Student: The target is the crossover junction endodeoxyribonuclease RuvC from Chlamydiota: MYKKPSLVILGIDPGTKKSGYGIIKVEHPRLEPLDFGVITPPFHTDSNHCYLVLFNSFEKLLKAYKPDAVSIETQFVDKNVKSAFKVAMARSMAIITAARQNIPVFEYAPKKAKLAVVGNGSASKNQVQKMVQLILKLSSIPEPEDASDALALAICHANTLHFNVKHKSHV

The starting nanobody is: QLQLVESGGGLVQAGGSMRLSCAASGFSSIRLMGWHRQAPGKQRELVAKIGSGGTYYDDSVKGRFTISRDNTKNTVYLQMNSLKVEDTAVYYCAALVKEGGGFYDYWGQGTQVTVSS

Predicted structure:
């Protein structure tokens, strides 16, 4: 009932070989990075074990940081259906673990995340990394790109919440 | 061997102070360290944690407990002041570790803290 003075958001950029994660604390207008990086299941591991590593890792992150929301990239299917299927499985590990802990999941298209961070939905990866650094006041450009993409998704959700509060009136 | 070793527990009078220590050995990349406690008949609950993003405290201990870290010794401390009978519990050190591309949590054996009135 009572709105918290601060929120924690976990952004996730899912993938079987690399899944980016980024965790921010939100005390508008201030955004603070708590942690970020990538989950990289061992390269000799079959797909099912990769999913297990992702499941266990997301569960640990969620229990450790207890975020108020998960922000995840929307699933797209393009030319490579087999690759899209693998990404969807990795993505499901994050969704299932969040659901088990009653943490809501919000989805954002890549263009929306880029727009929120850079002001340009077609921004390059480098532009996203530089703007994430500036927004979160990081001492260096966040690496690898998957971690920056995850932070961008978290920033996107933070901005969406702030916008909805400011403009949620008599519509 | 990967180990978290707690020390410093025991018996203390209400209003007193106590410092817990947790030494971590063998870990390659610790993301968070912290303290949890479990009172008789209750579930284990987070007390305090420390990471690169700073510190966190449960509301019940804010202003009374201080978590700190000595990175040179890879050791985390919990300074507990103004202790209350309600603080009586087994205190567990915990670490979130990034290892082999994934995340794992590790737990100490626990140390008893008893606060008498």
């Amino acid at each position: 009932m009572y709105k918290k003075p601060s929120l924690v958001i976990l952004g996730i950029d899912p993938g079987t070989k690399k899944s980016g994660y980024g965790i921010i604390k939100v005390e508008h207008p201030r955004l603070e990075p708590l942690d970020f990086g990538v989950i990289t299941p061992p390269f000799h591991t079959d797909s099912n074990h990769c999913y297990l590593v992702l499941f266990n890792s997301f569960e640990k992150l969620l229990k450790a940081y207890k975020p108020d929301a998960v922000s995840i990239e929307t699933q797209f299917v393009d030319k490579n259906v087999k690759s899209a299927f693998k990404v969807a499985m990795a993505r499901s590990m994050a969704i299932i673990t969040a659901a088990r802990q009653n943490i809501p999941v919000f989805e954002y298209a890549p263009k929306k995340a880029k727009l929120a961070v850079v002001g340009n939905g077609s921004a390059s990866k480098n532009q996203v990394q530089k703007m994430v650094q500036l927004i979160l006041k990081l001492s260096s450009i966040p690496e690898p790109e998957d971690a920056s993409d995850a932070l961008a998704l978290a920033i996107c959700h933070a901005n969406t919440l702030h916008f909805n509060v400011k403009h949620k009136s008599h519509v | 061997q990967l180990q978290l070793v707690e020390s410093g527990g025991g018996l203390v009078q209400a209003g007193g102070s106590m410092r817990l220590s947790c030494a971590a050995s063998g870990f390659s990349s610790i993301r968070l360290m912290g303290w949890h406690r479990q009172a008789p008949g209750k579930q284990r609950e987070l007390v305090a944690k420390i990471g690169s993003g700073g510190t966190y405290y449960d509301d019940s201990v804010k202003g009374r407990f201080t978590i700190s870290r000595d990175n040179t010794k890879n050791t985390v401390y919990l300074q507990m002041n103004s202790l209350k009978v309600e603080d009586t519990a087994v205190y567990y050190c915990a670490a979130l570790v990034k290892e082999g591309g994934g995340f794992y949590d590790y737990w100490g054996q626990g140390t008893q803290v008893t606060v008498s009135s």

Tutor: All structures and binding outcomes here are computed rather than measured.

Student: Numbering each chain sequentially, the first mutant pairs the binder swaps L32->G and F103->L. Quick sanity check: gain, loss, or wash?

Tutor: A large predicted loss. Originally, L32 in CDR1 rests against target A64 and Y65, while F103 in CDR3 sits among target Y21, I39, S57, K60 and L61. The mutant cannot be placed reliably on the target, and this pairing alone cannot tell us which swap is responsible. The starting design remains the running best.

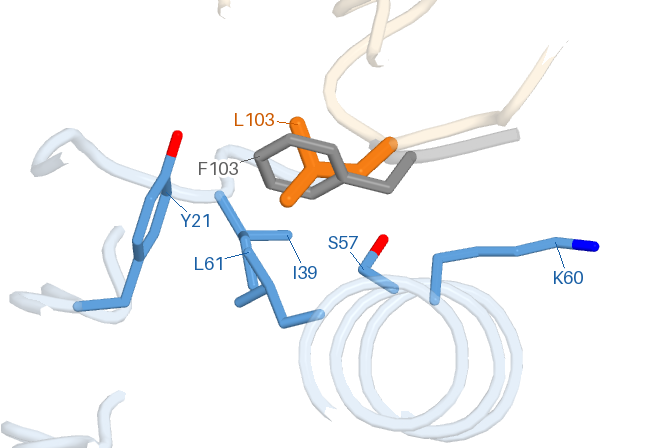
F103->L beside target Y21, I39, S57, K60 and L61, with the old side chain gray, the new one orange and target residues blue. Throughout, dashed lines are the polar contacts of just the one model drawn; the text follows the consensus of the predictions, so the two can differ.

Student: Would F103->L alone be a step backward?

Tutor: No, a predicted step forward, and it becomes the running best. Leucine still meets target Y21, S57 and L61 and keeps its backbone hydrogen bond to S57. Binder R31 gains hydrogen bonds to target Y21 and the F36 backbone, so the smaller side chain may let the loops settle better. This points to L32->G as the earlier problem.

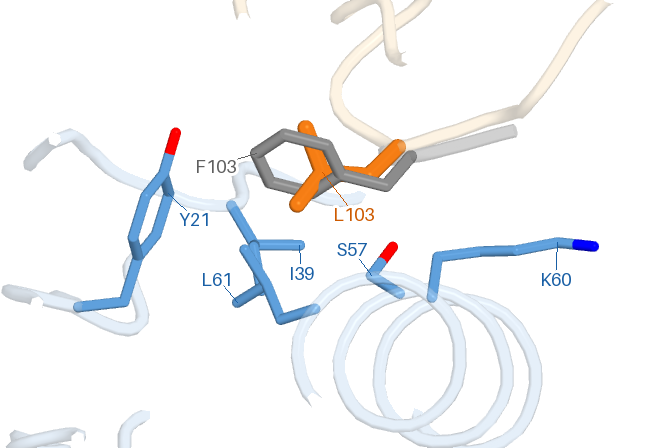
F103->L among target Y21, I39, S57, K60 and L61.

Student: Should G102->R be considered a gain-of-binding swap?

Tutor: No, predicted binding falls sharply. This CDR3 glycine only grazes target I39, V53 and S57. Arginine leans on target P42 and V53, but binder R31 loses both new hydrogen bonds, and binder G53 loses its backbone bond to target L34. Accommodating the bulk may shift the binder.

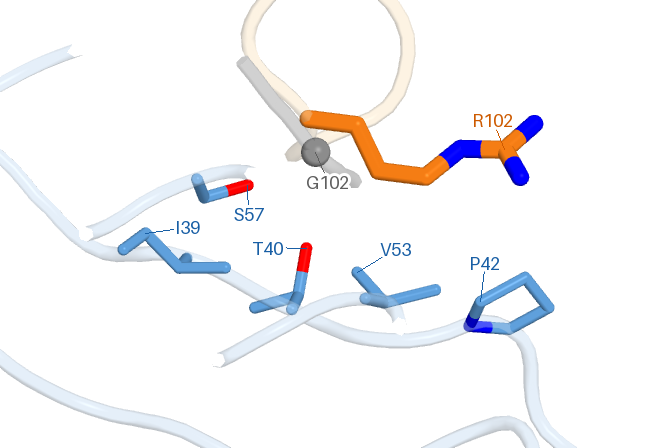
G102->R near target I39, T40, P42, V53 and S57.

Student: Quick check on L96->I: gain, loss, or wash?

Tutor: A large predicted loss. L96 in CDR3 lies against target K60, and with isoleucine no dependable binding arrangement emerges. Branching nearer the backbone may fit poorly, though there are no new contacts to confirm that.

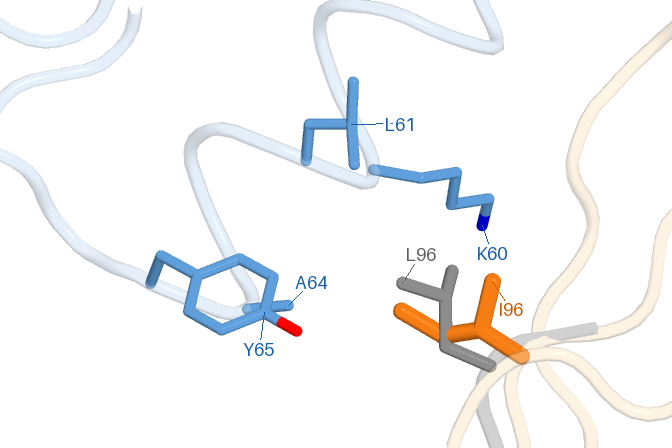
L96->I with target K60, L61, A64 and Y65.

Student: Would S52->K set the binder back?

Tutor: No, the prediction is more like standing still. In CDR2, serine's hydrogen bond to the target L34 backbone gives way to a glancing touch from lysine, suggesting that bond is dispensable. The running best still carries only F103->L.

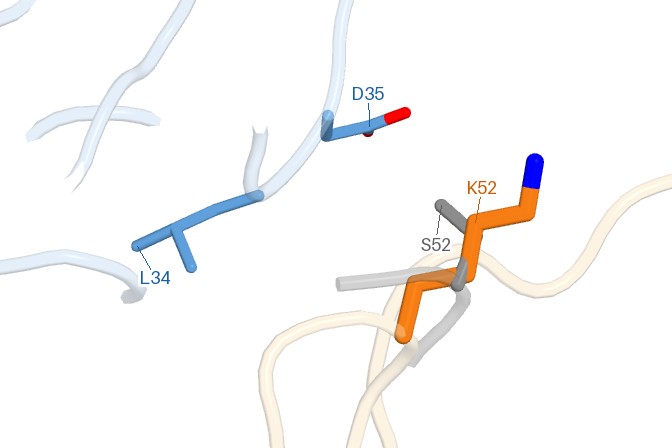
S52->K beside target L34 and D35.

Student: Does Y104->D count as a gain-of-binding swap?

Tutor: Yes, it gains predicted binding and joins the running best. The CDR3 tyrosine has no lasting contact, whereas aspartate just reaches target K60. The contact is light, but a negative charge near that lysine plausibly helps.

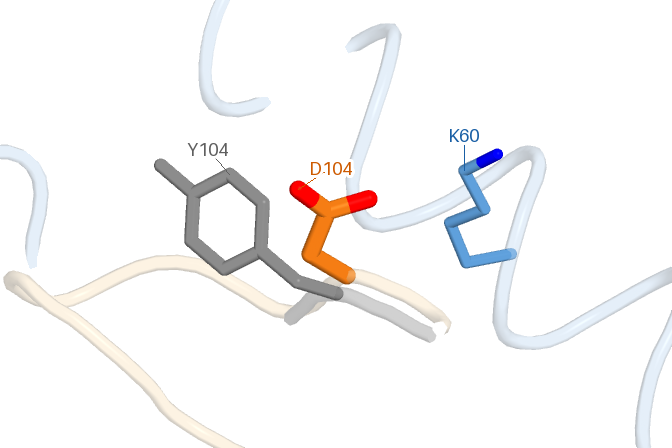
Y104->D near target K60.

Student: And G101->L: gain, loss, or wash?

Tutor: A large predicted loss. Leucine keeps this CDR3 position's backbone hydrogen bond with target T40 and adds packing against T40 and P42. However, binder K98 loses its hydrogen bond to the target V38 backbone, which may cost more than the packing repays.

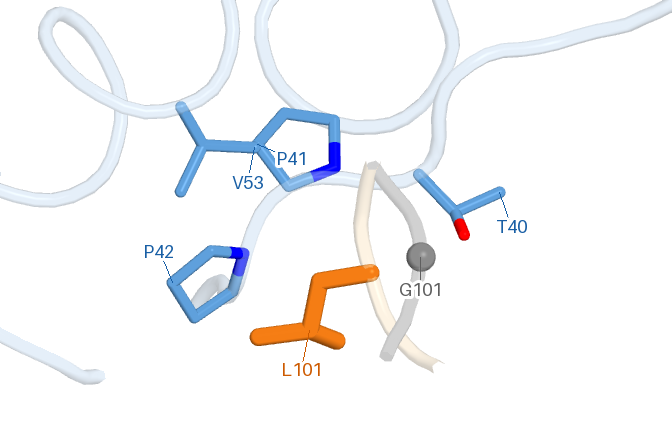
G101->L with target T40, P41, P42 and V53.

Student: Would L32->A be a step backward?

Tutor: Yes, modelled binding worsens. Leucine presses against target Y65, which alanine hardly reaches. CDR2 contacts also shift: binder K49 meets target Y65, binder Y56 meets target K25, and binder S52 moves its hydrogen bond from target L34 to D35. Together with the glycine mutant, this suggests position 32 needs hydrophobic bulk.

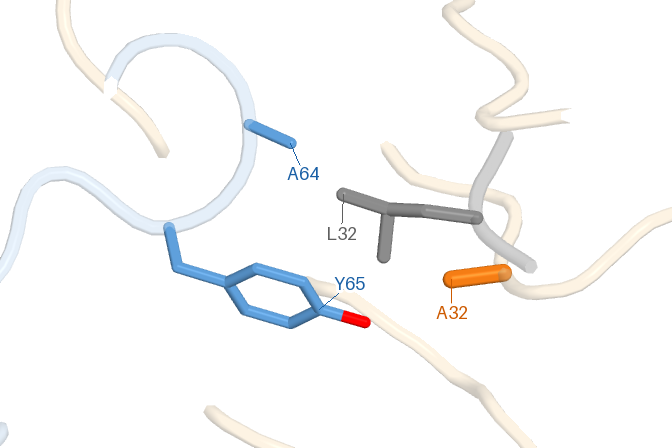
L32->A beside target A64 and Y65.

Student: Should R31->N be considered a gain-of-binding swap?

Tutor: No, it loses heavily in the prediction. R31 in CDR1 forms a salt bridge with target D35 and a hydrogen bond to the F36 backbone. Asparagine, shorter and uncharged, bonds to target Y21 instead. Binder S52 and G53 also lose their hydrogen bonds to target L34, and new CDR2 contacts apparently cannot compensate.

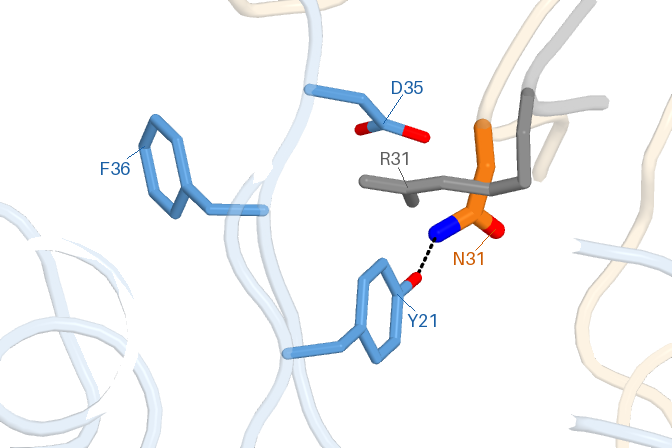
R31->N with target Y21, D35 and F36.

Student: Quick sanity check on R31->Q: gain, loss, or wash?

Tutor: Another large predicted loss. Glutamine likewise bonds to target Y21 in place of D35 and F36, and binder S52 again lets go of target L34. Since neither amide substitutes, arginine's charge and reach probably matter.

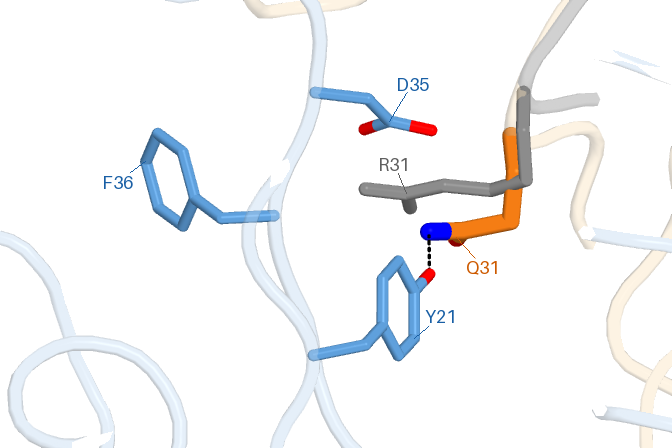
R31->Q with target Y21, D35 and F36.

Student: Would D104->T be a step backward for this binder?

Tutor: Yes, predicted binding worsens. Threonine gives up aspartate's light contact with target K60 and finds no stable partner, while binder L103 loses its packing against target I39. That supports a role for the negative charge, and D104 stays.

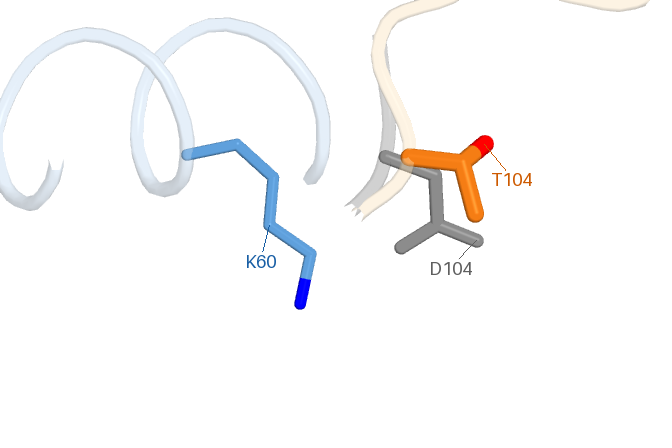
D104->T near target K60.

Student: Is S52->R with G53->L a gain-of-binding mutant?

Tutor: Yes, it gains predicted binding, and both swaps enter the running best. Each position gives up a hydrogen bond to the target L34 backbone. In exchange, arginine forms a salt bridge with target D35 and bonds to the F36 backbone, while leucine covers a hydrophobic patch of target P33, L34, F36 and L138. Both look well matched, but neither can be credited alone.

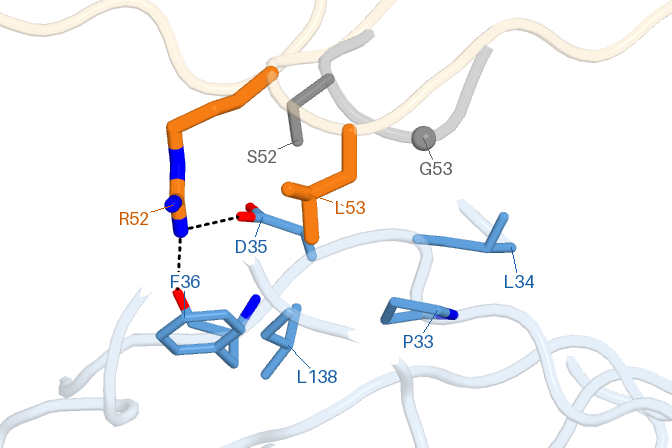
S52->R and G53->L beside target P33, L34, D35, F36 and L138.

Student: What about Y56->L: gain, loss, or wash?

Tutor: A predicted gain, carried into the running best. The CDR2 tyrosine has no consistent partner, whereas leucine settles against target Y65. The backbone of binder T55 also gains a hydrogen bond to target K25, so leucine may let this stretch sit closer.

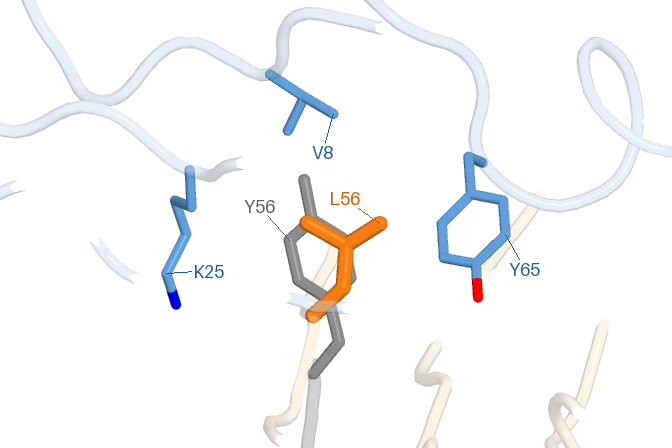
Y56->L with target V8, K25 and Y65.

Student: Would G100->I be a step backward?

Tutor: No, computed binding roughly stands still, and the swap is not kept. This CDR3 glycine skims target T40 and P42, and isoleucine only brushes P42, so its bulk seems to go unused. Binder G101 loses its backbone bond with target T40 at little apparent cost.

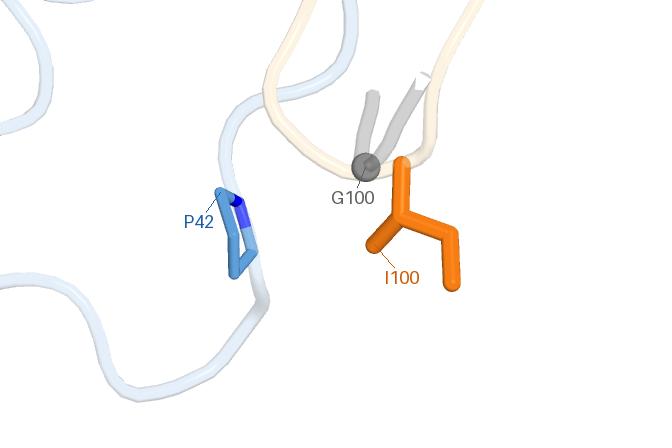
G100->I near target P42.

Student: Should K49->V with G101->H be considered a gain-of-binding mutant?

Tutor: No, predicted binding is about unchanged, and neither swap is kept. Valine in CDR2, like lysine, scarcely meets target A64. Histidine keeps the backbone bond with target T40, adds another hydrogen bond there, and lies along T40, P41 and P42. Binder L53 gains a backbone bond with target L34, but binder L56 leaves target Y65. These changes may cancel, and the swaps' separate effects are unknown.

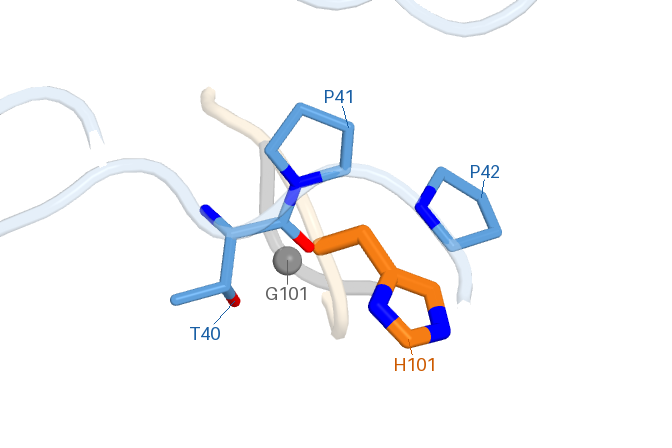
G101->H beside target T40, P41 and P42.

Student: Quick check on T55->Y: gain, loss, or wash?

Tutor: A predicted wash, so threonine stays. Both residues bond to target K25 through their backbone, which may explain why the side chain matters little.

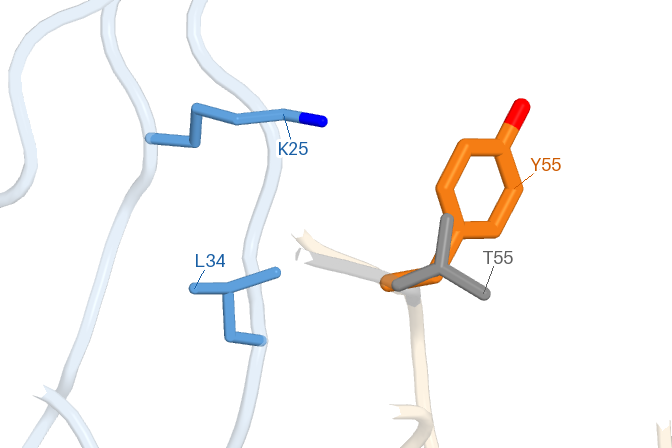
T55->Y near target K25 and L34.

Student: Would L56->V set the binder back?

Tutor: Yes, modelled binding worsens. The shorter valine rests on target L34 instead of Y65. Binder K49, R52 and L53 gain hydrogen bonds, but these apparently do not replace leucine's fit against that ring.

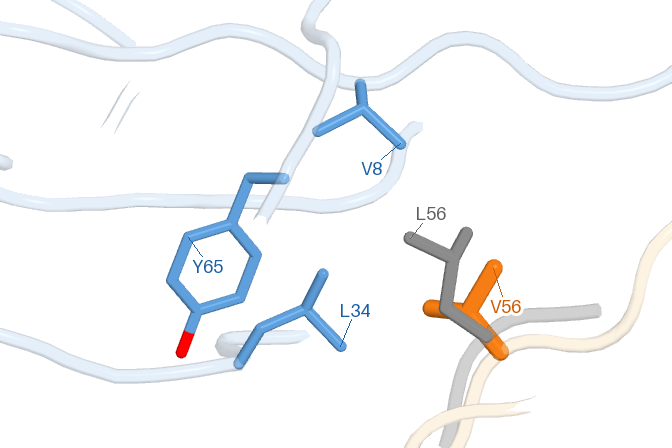
L56->V with target V8, L34 and Y65.

Student: Does L53->F with D105->E count as a gain-of-binding mutant?

Tutor: No, it loses predicted binding. Phenylalanine keeps leucine's contacts with target P33, L34 and F36 and extends to D35 and L138. In CDR3, glutamate still lies against target K60 but lacks aspartate's salt bridge, and binder L103 loses contact with target I39. The missing bridge is a plausible cause, though neither swap is isolated.

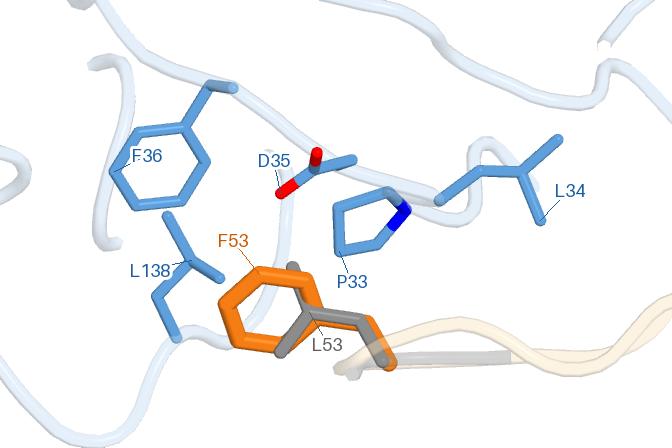
L53->F among target P33, L34, D35, F36 and L138.

Student: Which design is best overall?

Tutor: The one carrying S52->R, G53->L, Y56->L, F103->L and Y104->D. It is predicted to bind far better than the start, with a confidently modelled interface: QLQLVESGGGLVQAGGSMRLSCAASGFSSIRLMGWHRQAPGKQRELVAKIGRLGTLYDDSVKGRFTISRDNTKNTVYLQMNSLKVEDTAVYYCAALVKEGGGLDDYWGQGTQVTVSS

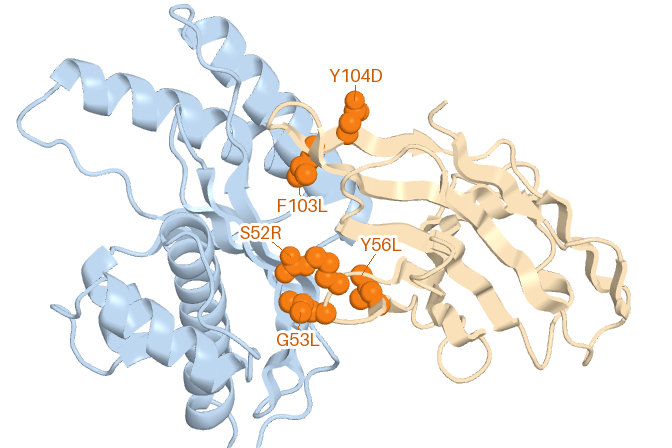
The final complex, with the target pale blue, the binder pale orange and side chains that differ from the start as orange spheres.

Student: What does this target want from a binder?

Tutor: The predictions favor complementary charge at two sites: binder R31 and R52 pair with target D35, and binder D104 and D105 pair with target K60.

They also favor leucine-sized hydrophobic side chains. Binder L32 and L56 meet target Y65, binder L53 covers target P33, L34 and F36, binder L96 lies against target K60 and A64, and binder L103 nestles among target Y21, I39, S57 and L61. Hydrogen bonds involving the backbone add support, linking binder T55, K98 and G101 to target K25, V38 and T40, respectively.

On the binder, the predictions argue against shrinking 32 or 56, isoleucine at 96, neutral amides at 31 and removing the charge at 104. Larger side chains tried at 55 and 100 bring no clear benefit. Leucine at 101 and arginine at 102 add packing yet fare far worse, so a new contact is best judged alongside the hydrogen bonds lost elsewhere.